User: What is the starting design here, and how does it sit on its target, a HicB family antitoxin from Macrococcus?

Target: MMNNLEYYMSLDYTMNIRTDTDFDQSKYFIATFVELEGLEGTGNTIEAAINDLNDAKENWFKVNIDLNRNIPEPHTSIKNNPTKLTVRLPYTLNQQIEDYMNYEGISKNNAINSLISSGLIREASKRYGISAH

Starting binder: MIRLSFPERKALEADIFEQAKEIVREAKASGVKFSSSDFSSPEERAAYIEEFVDYVFEELDRLYEASSGGRMPPAAKLKLEFKILALLR

Advisor: It is an 89-residue helical minibinder. On its first helix, F6 lies against the target's Y28, T42, G43 and N44, while R9 and K10 form salt bridges with the target's D22 and D52. Its second helix pairs R45 with the target's D66, and its third runs along the target from G38 and E40 to V63 and D66. All the structures and binding effects discussed here come from computation, not from laboratory measurement.

User: The binder's L4, in the opening loop, only grazes the target's D22 and F23. What is the expected binding outcome of L4→M?

Advisor: Probably unchanged binding. Methionine makes the same glancing contact, so the starting design stays.

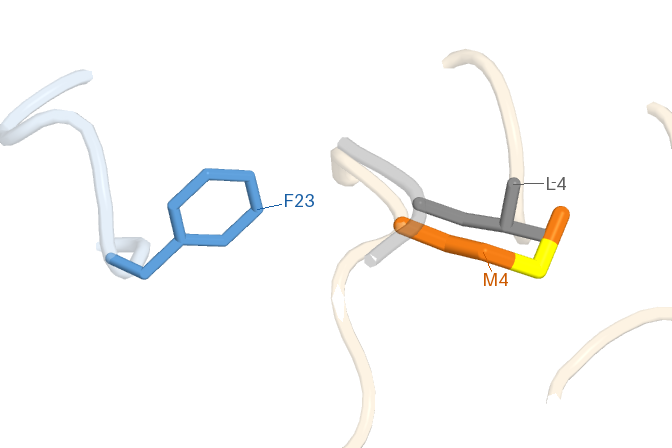
L4→M beside the target's F23, with the old side chain in gray, the new one in orange and the target in blue. Only one of the repeated predictions is pictured each time, with dashes for its possible hydrogen bonds; some don't hold up in repeat predictions, and the text doesn't count them.

User: The binder's F82, on the third helix, rests against the target's N59, W60 and V63. Classify the predicted effect of F82→P on binding as increased, decreased or unchanged.

Advisor: Greatly decreased. Proline loses V63, and the binder's K79 loses its hydrogen bond to the target's E40 backbone and its contact with A56. Proline probably both distorts the helix and leaves the ring's space unfilled.

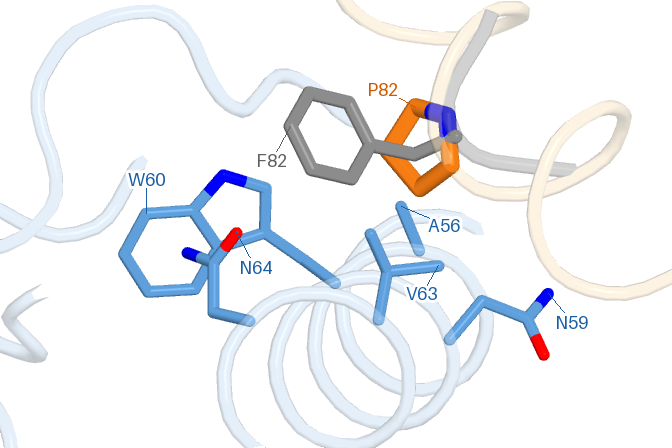
F82→P with the target's A56, N59, W60, V63 and N64.

User: On the same helix, L78 touches the target's G38. If we swap in L78→F, is the binder predicted to hold on any differently?

Advisor: Yes, it is predicted to hold on better. Phenylalanine keeps G38 and also reaches the target's L39 and W60, so the larger ring seems to cover nonpolar surface that leucine leaves open. This becomes the best design so far.

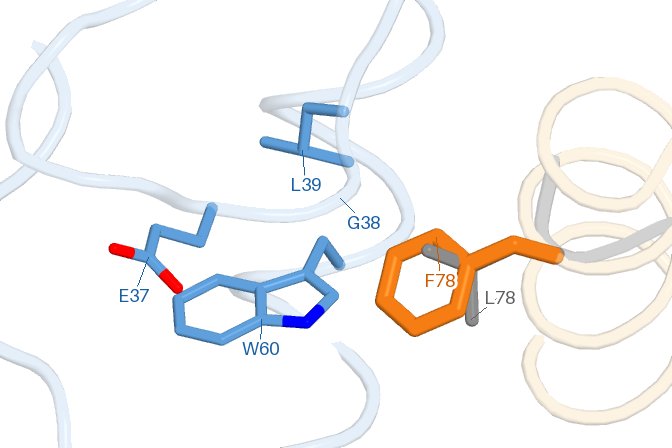
L78→F with the target's E37, G38, L39 and W60.

User: Besides its packing around the target's Y28, the binder's F6 makes a backbone hydrogen bond to D22. K10 bonds to the target's T42 and pairs with D52. Describe the change in predicted affinity from F6→D + K10→Q.

Advisor: Predicted affinity falls sharply. The design cannot be placed reliably on the target, so its contacts are unknown. Trading a ring for a negative charge and removing a positive one plausibly suits this acidic region poorly, but the two effects cannot be separated.

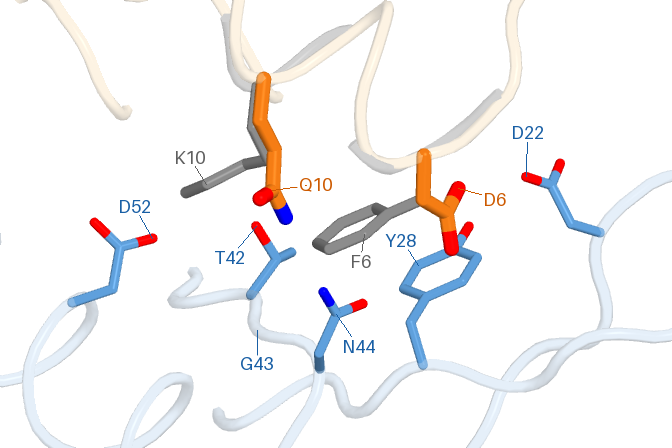
F6→D + K10→Q laid onto the earlier design's pose, with the target's D22, Y28, T42, G43, N44 and D52.

User: The binder's R3, in the opening loop, leans on the target's F23. Claim: R3→P and the best design so far are predicted to bind about equally. True or false?

Advisor: True, about equally. Proline also rests on F23, which suggests the contact needs no positive charge. R3 stays.

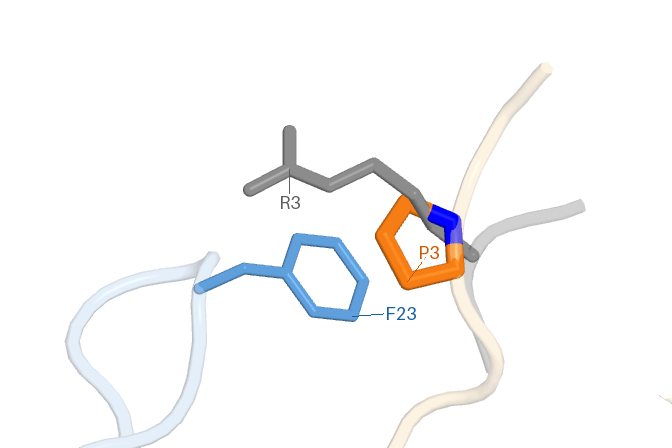
R3→P beside the target's F23.

User: Neither P42 nor I49, on the binder's second helix, has a steady target contact. What's P42→I + I49→L likely to do to binding?

Advisor: Likely enhance it. The binder's I42 now lies against the target's L67 and N68, and L49 just brushes L67. Added nonpolar contact may explain the gain, though neither substitution can be credited alone. Both join F78 in the best design so far.

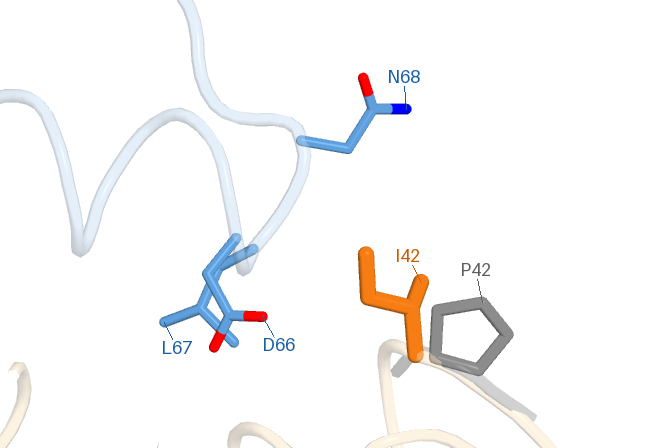
P42→I with the target's D66, L67 and N68.

User: The binder's L85, late in the third helix, sits against the target's V63. What is the expected outcome of L85→M?

Advisor: Probably much weaker binding. Methionine keeps V63 and even reaches the target's L67, so the contacts do not explain the loss. Perhaps leucine's branched shape fits better than a longer, flexible chain.

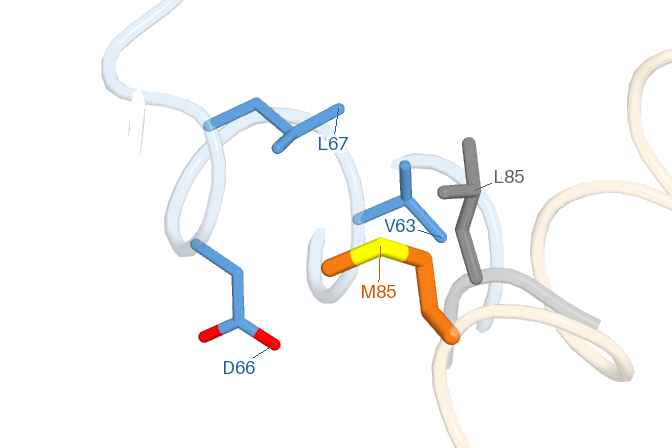
L85→M with the target's V63, D66 and L67.

User: Take R3→P + F82→Y, where the binder's R3 touches the target's F23, and F82 touches N59, W60 and V63. Is predicted binding increased, decreased or unchanged?

Advisor: Essentially unchanged. Proline keeps F23, while tyrosine keeps W60 and V63 but loses N59. An aromatic ring seems to preserve the packing that matters. Neither substitution is kept.

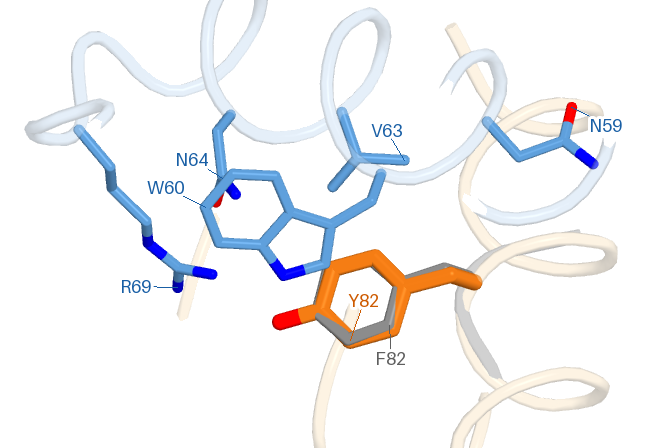
F82→Y with the target's N59, W60, V63, N64 and R69.

User: With F82→Y alone, replacing that same ring against the target's N59, W60 and V63, is the predicted hold any different?

Advisor: Not really; it is predicted to be the same as before. Tyrosine again contacts W60 and V63, and its hydroxyl brings no evident benefit. This also argues against two opposing effects canceling in the previous design.

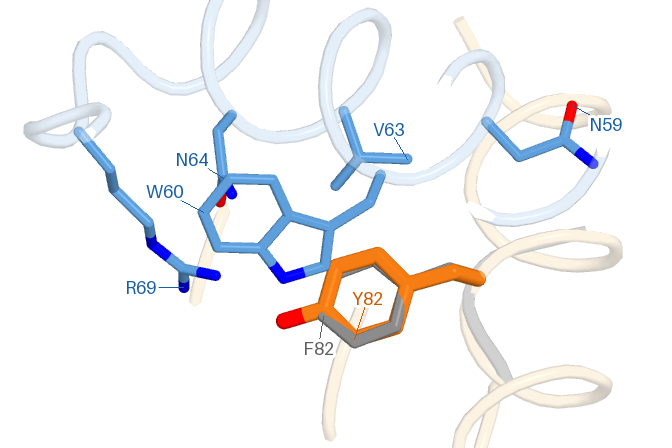
F82→Y alone, with the target's N59, W60, V63, N64 and R69.

User: The binder's Y64, on the second helix, makes no lasting contact with the target. How does predicted affinity respond to Y64→W?

Advisor: Predicted affinity holds steady. Tryptophan stays clear of the target too. The binder's K79 loses its hydrogen bond to the target's E40 backbone, apparently at little cost. Y64 stays.

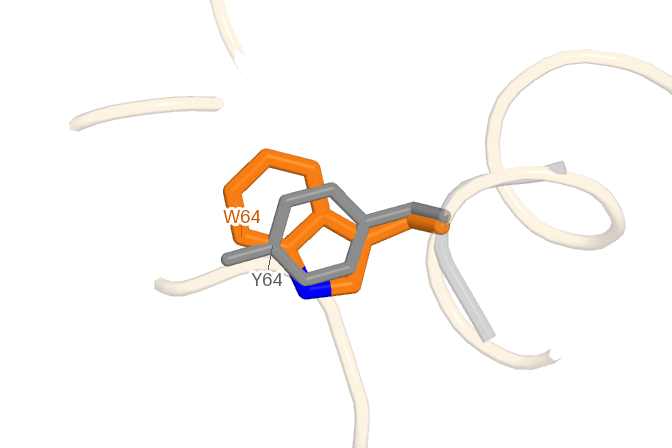
Y64→W, with no target residue close enough to be drawn.

User: The binder's R9 forms a salt bridge with the target's D22, and A86, on the third helix, touches the target's N59. Claim: R9→E + A86→Y leaves predicted binding about equal. True or false?

Advisor: False; the design is predicted to bind far worse. E9 has no steady contact, Y86 lies against the target's K62 instead of N59, and the binder's R89 no longer meets K62. Charge reversal near D22 and crowding by tyrosine are both plausible causes, and either or both could be responsible.

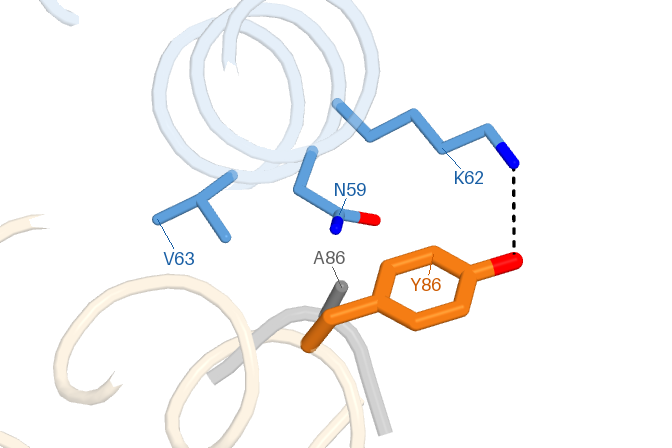
A86→Y with the target's N59, K62 and V63.

User: The binder's A46, on the second helix, skims the target's L67 and R69, while F82 meets N59, W60 and V63. What's A46→G + F82→Y likely to do to binding?

Advisor: Likely nothing. Glycine stays at the fringe of the same residues, and tyrosine retains W60 and V63. Since F82→Y alone is neutral, alanine's methyl group seems to add little. Neither is carried forward.

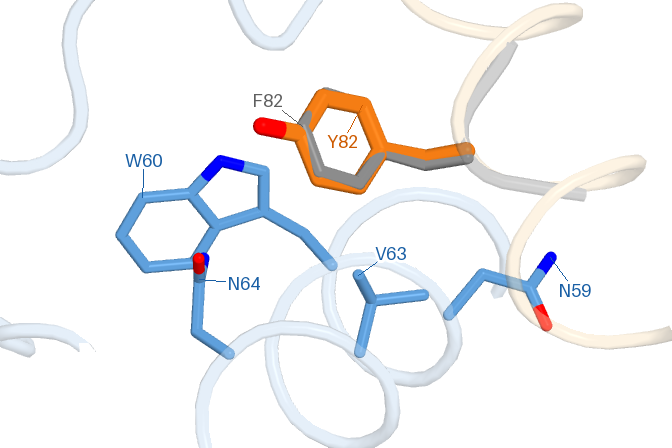
F82→Y with the target's N59, W60, V63 and N64.

User: The best design so far still has R3 against the target's F23. What is the expected outcome of R3→P on its own in this background?

Advisor: Probably unchanged binding. Proline again keeps the F23 contact, so the changes on the second helix do not appear to alter this loop's tolerance.

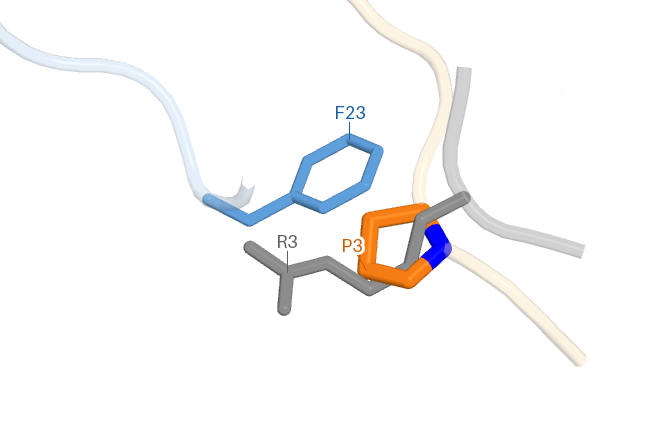
R3→P next to the target's F23.

User: The binder's Y55, on the second helix, has no stable contact with the target. How would you classify the predicted effect of Y55→R?

Advisor: Unchanged. Arginine finds no partner either. A positive charge seems to gain nothing on this acidic target unless it can reach a carboxylate, and Y55 stays.

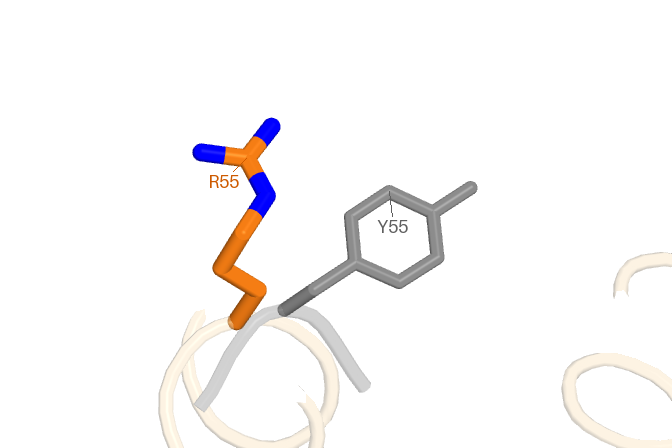
Y55→R, with no target residue near enough to show.

User: The binder's S5, in the opening loop, touches the target's F23. If we swap in S5→N, does the predicted hold change?

Advisor: Not really; the prediction is much as before. Asparagine keeps F23 and adds a hydrogen bond to the target's D24. Such a bond at the edge may merely replace one to water. S5 stays.

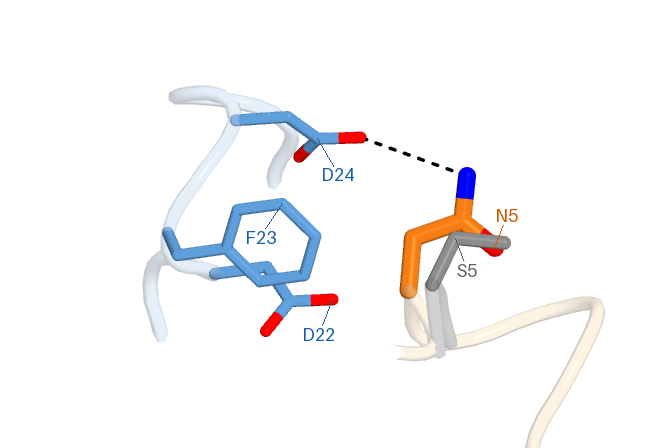
S5→N with the target's D22, F23 and D24.

User: Back at the binder's L85, which contacts the target's V63, describe the change in predicted affinity from L85→E.

Advisor: Predicted affinity falls. Glutamate still touches V63, but the binder's R89 loses contact with the target's K62. A charge probably suits this nonpolar spot poorly, yet methionine's larger drop suggests that leucine's shape matters too.

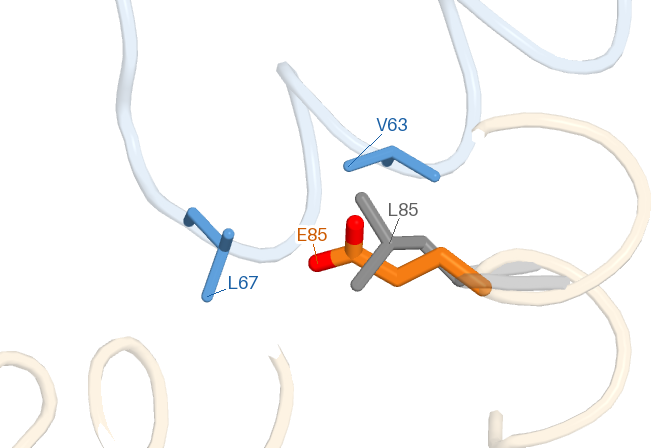
L85→E with the target's V63 and L67.

User: The binder's last residue, R89, lies against the target's D66 and the similarly charged K62. Claim: R89→S and the best design so far are predicted to bind about equally. True or false?

Advisor: True, about equally. Serine leaves K62 and hydrogen bonds to D66 while still touching it. Relief from repulsion may offset the lost packing, or the chain end may simply matter little. R89 stays.

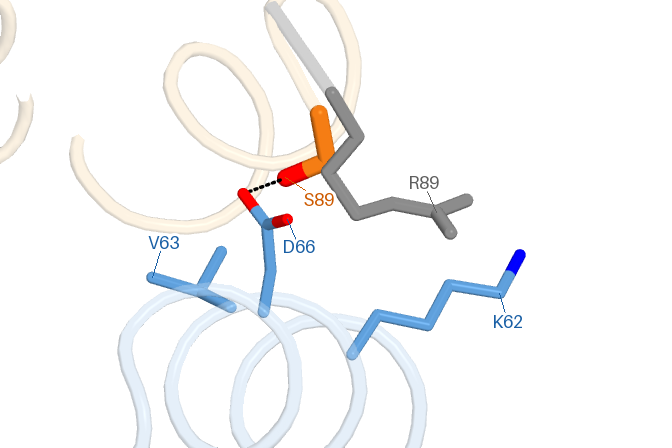
R89→S with the target's K62, V63 and D66.

User: The binder's I42 rests on the target's L67 and N68. What's I42→M likely to do to binding?

Advisor: Likely nothing. Methionine keeps L67 and gives up N68, which suggests that the N68 contact is dispensable and that either nonpolar side chain serves. I42 stays.

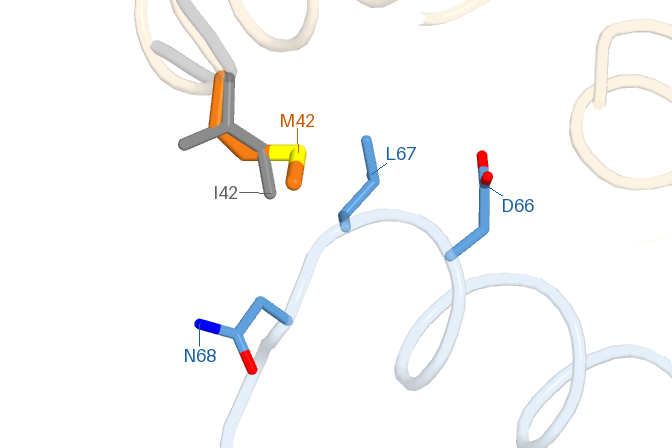
I42→M with the target's D66, L67 and N68.

User: Which design is best overall?

Advisor: The one carrying L78→F + P42→I + I49→L, which is predicted to bind far better than the start. Its modeled interface is a confident one and also includes a salt bridge from the binder's E50 to the target's R69.

Final binder: MIRLSFPERKALEADIFEQAKEIVREAKASGVKFSSSDFSSIEERAAYLEEFVDYVFEELDRLYEASSGGRMPPAAKFKLEFKILALLR

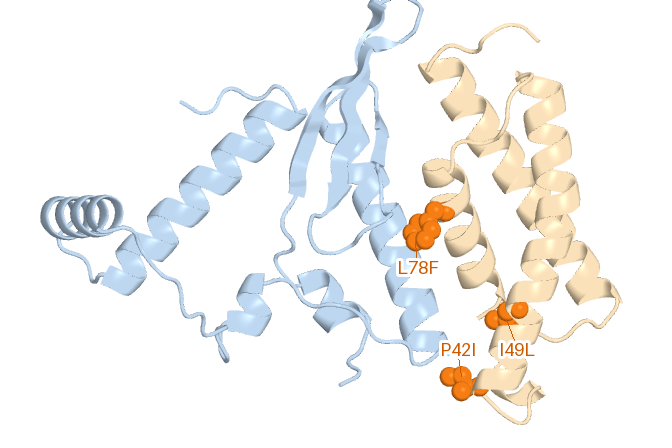
The whole final complex, with the target in pale blue, the binder in pale orange and the side chains that differ from the start as orange spheres.

User: So what does this target want from a binder?

Advisor: The predictions favor well-fitted nonpolar side chains along the binder's third helix: phenylalanine at 78 against the target's G38, L39 and W60, phenylalanine or tyrosine at 82 against W60 and V63, and leucine at 85 against V63. On the second helix, they favor isoleucine or methionine at 42 together with leucine at 49, beside the target's L67.

They also favor keeping the binder's F6 against the target's Y28, R9 and K10 opposite D22 and D52, and the small A86 by N59, although these are only changed in pairs. The binder's R45 and K79 form salt bridges with the target's D66 and D52, but neither is varied. Binder positions 3, 4, 5, 46, 55, 64 and 89 accept the substitutions tried without a predicted gain.

The predictions argue against proline at 82, methionine or glutamate at 85, and the pairs F6→D + K10→Q and R9→E + A86→Y, both of which put a negative charge on the first helix where it faces acidic target residues.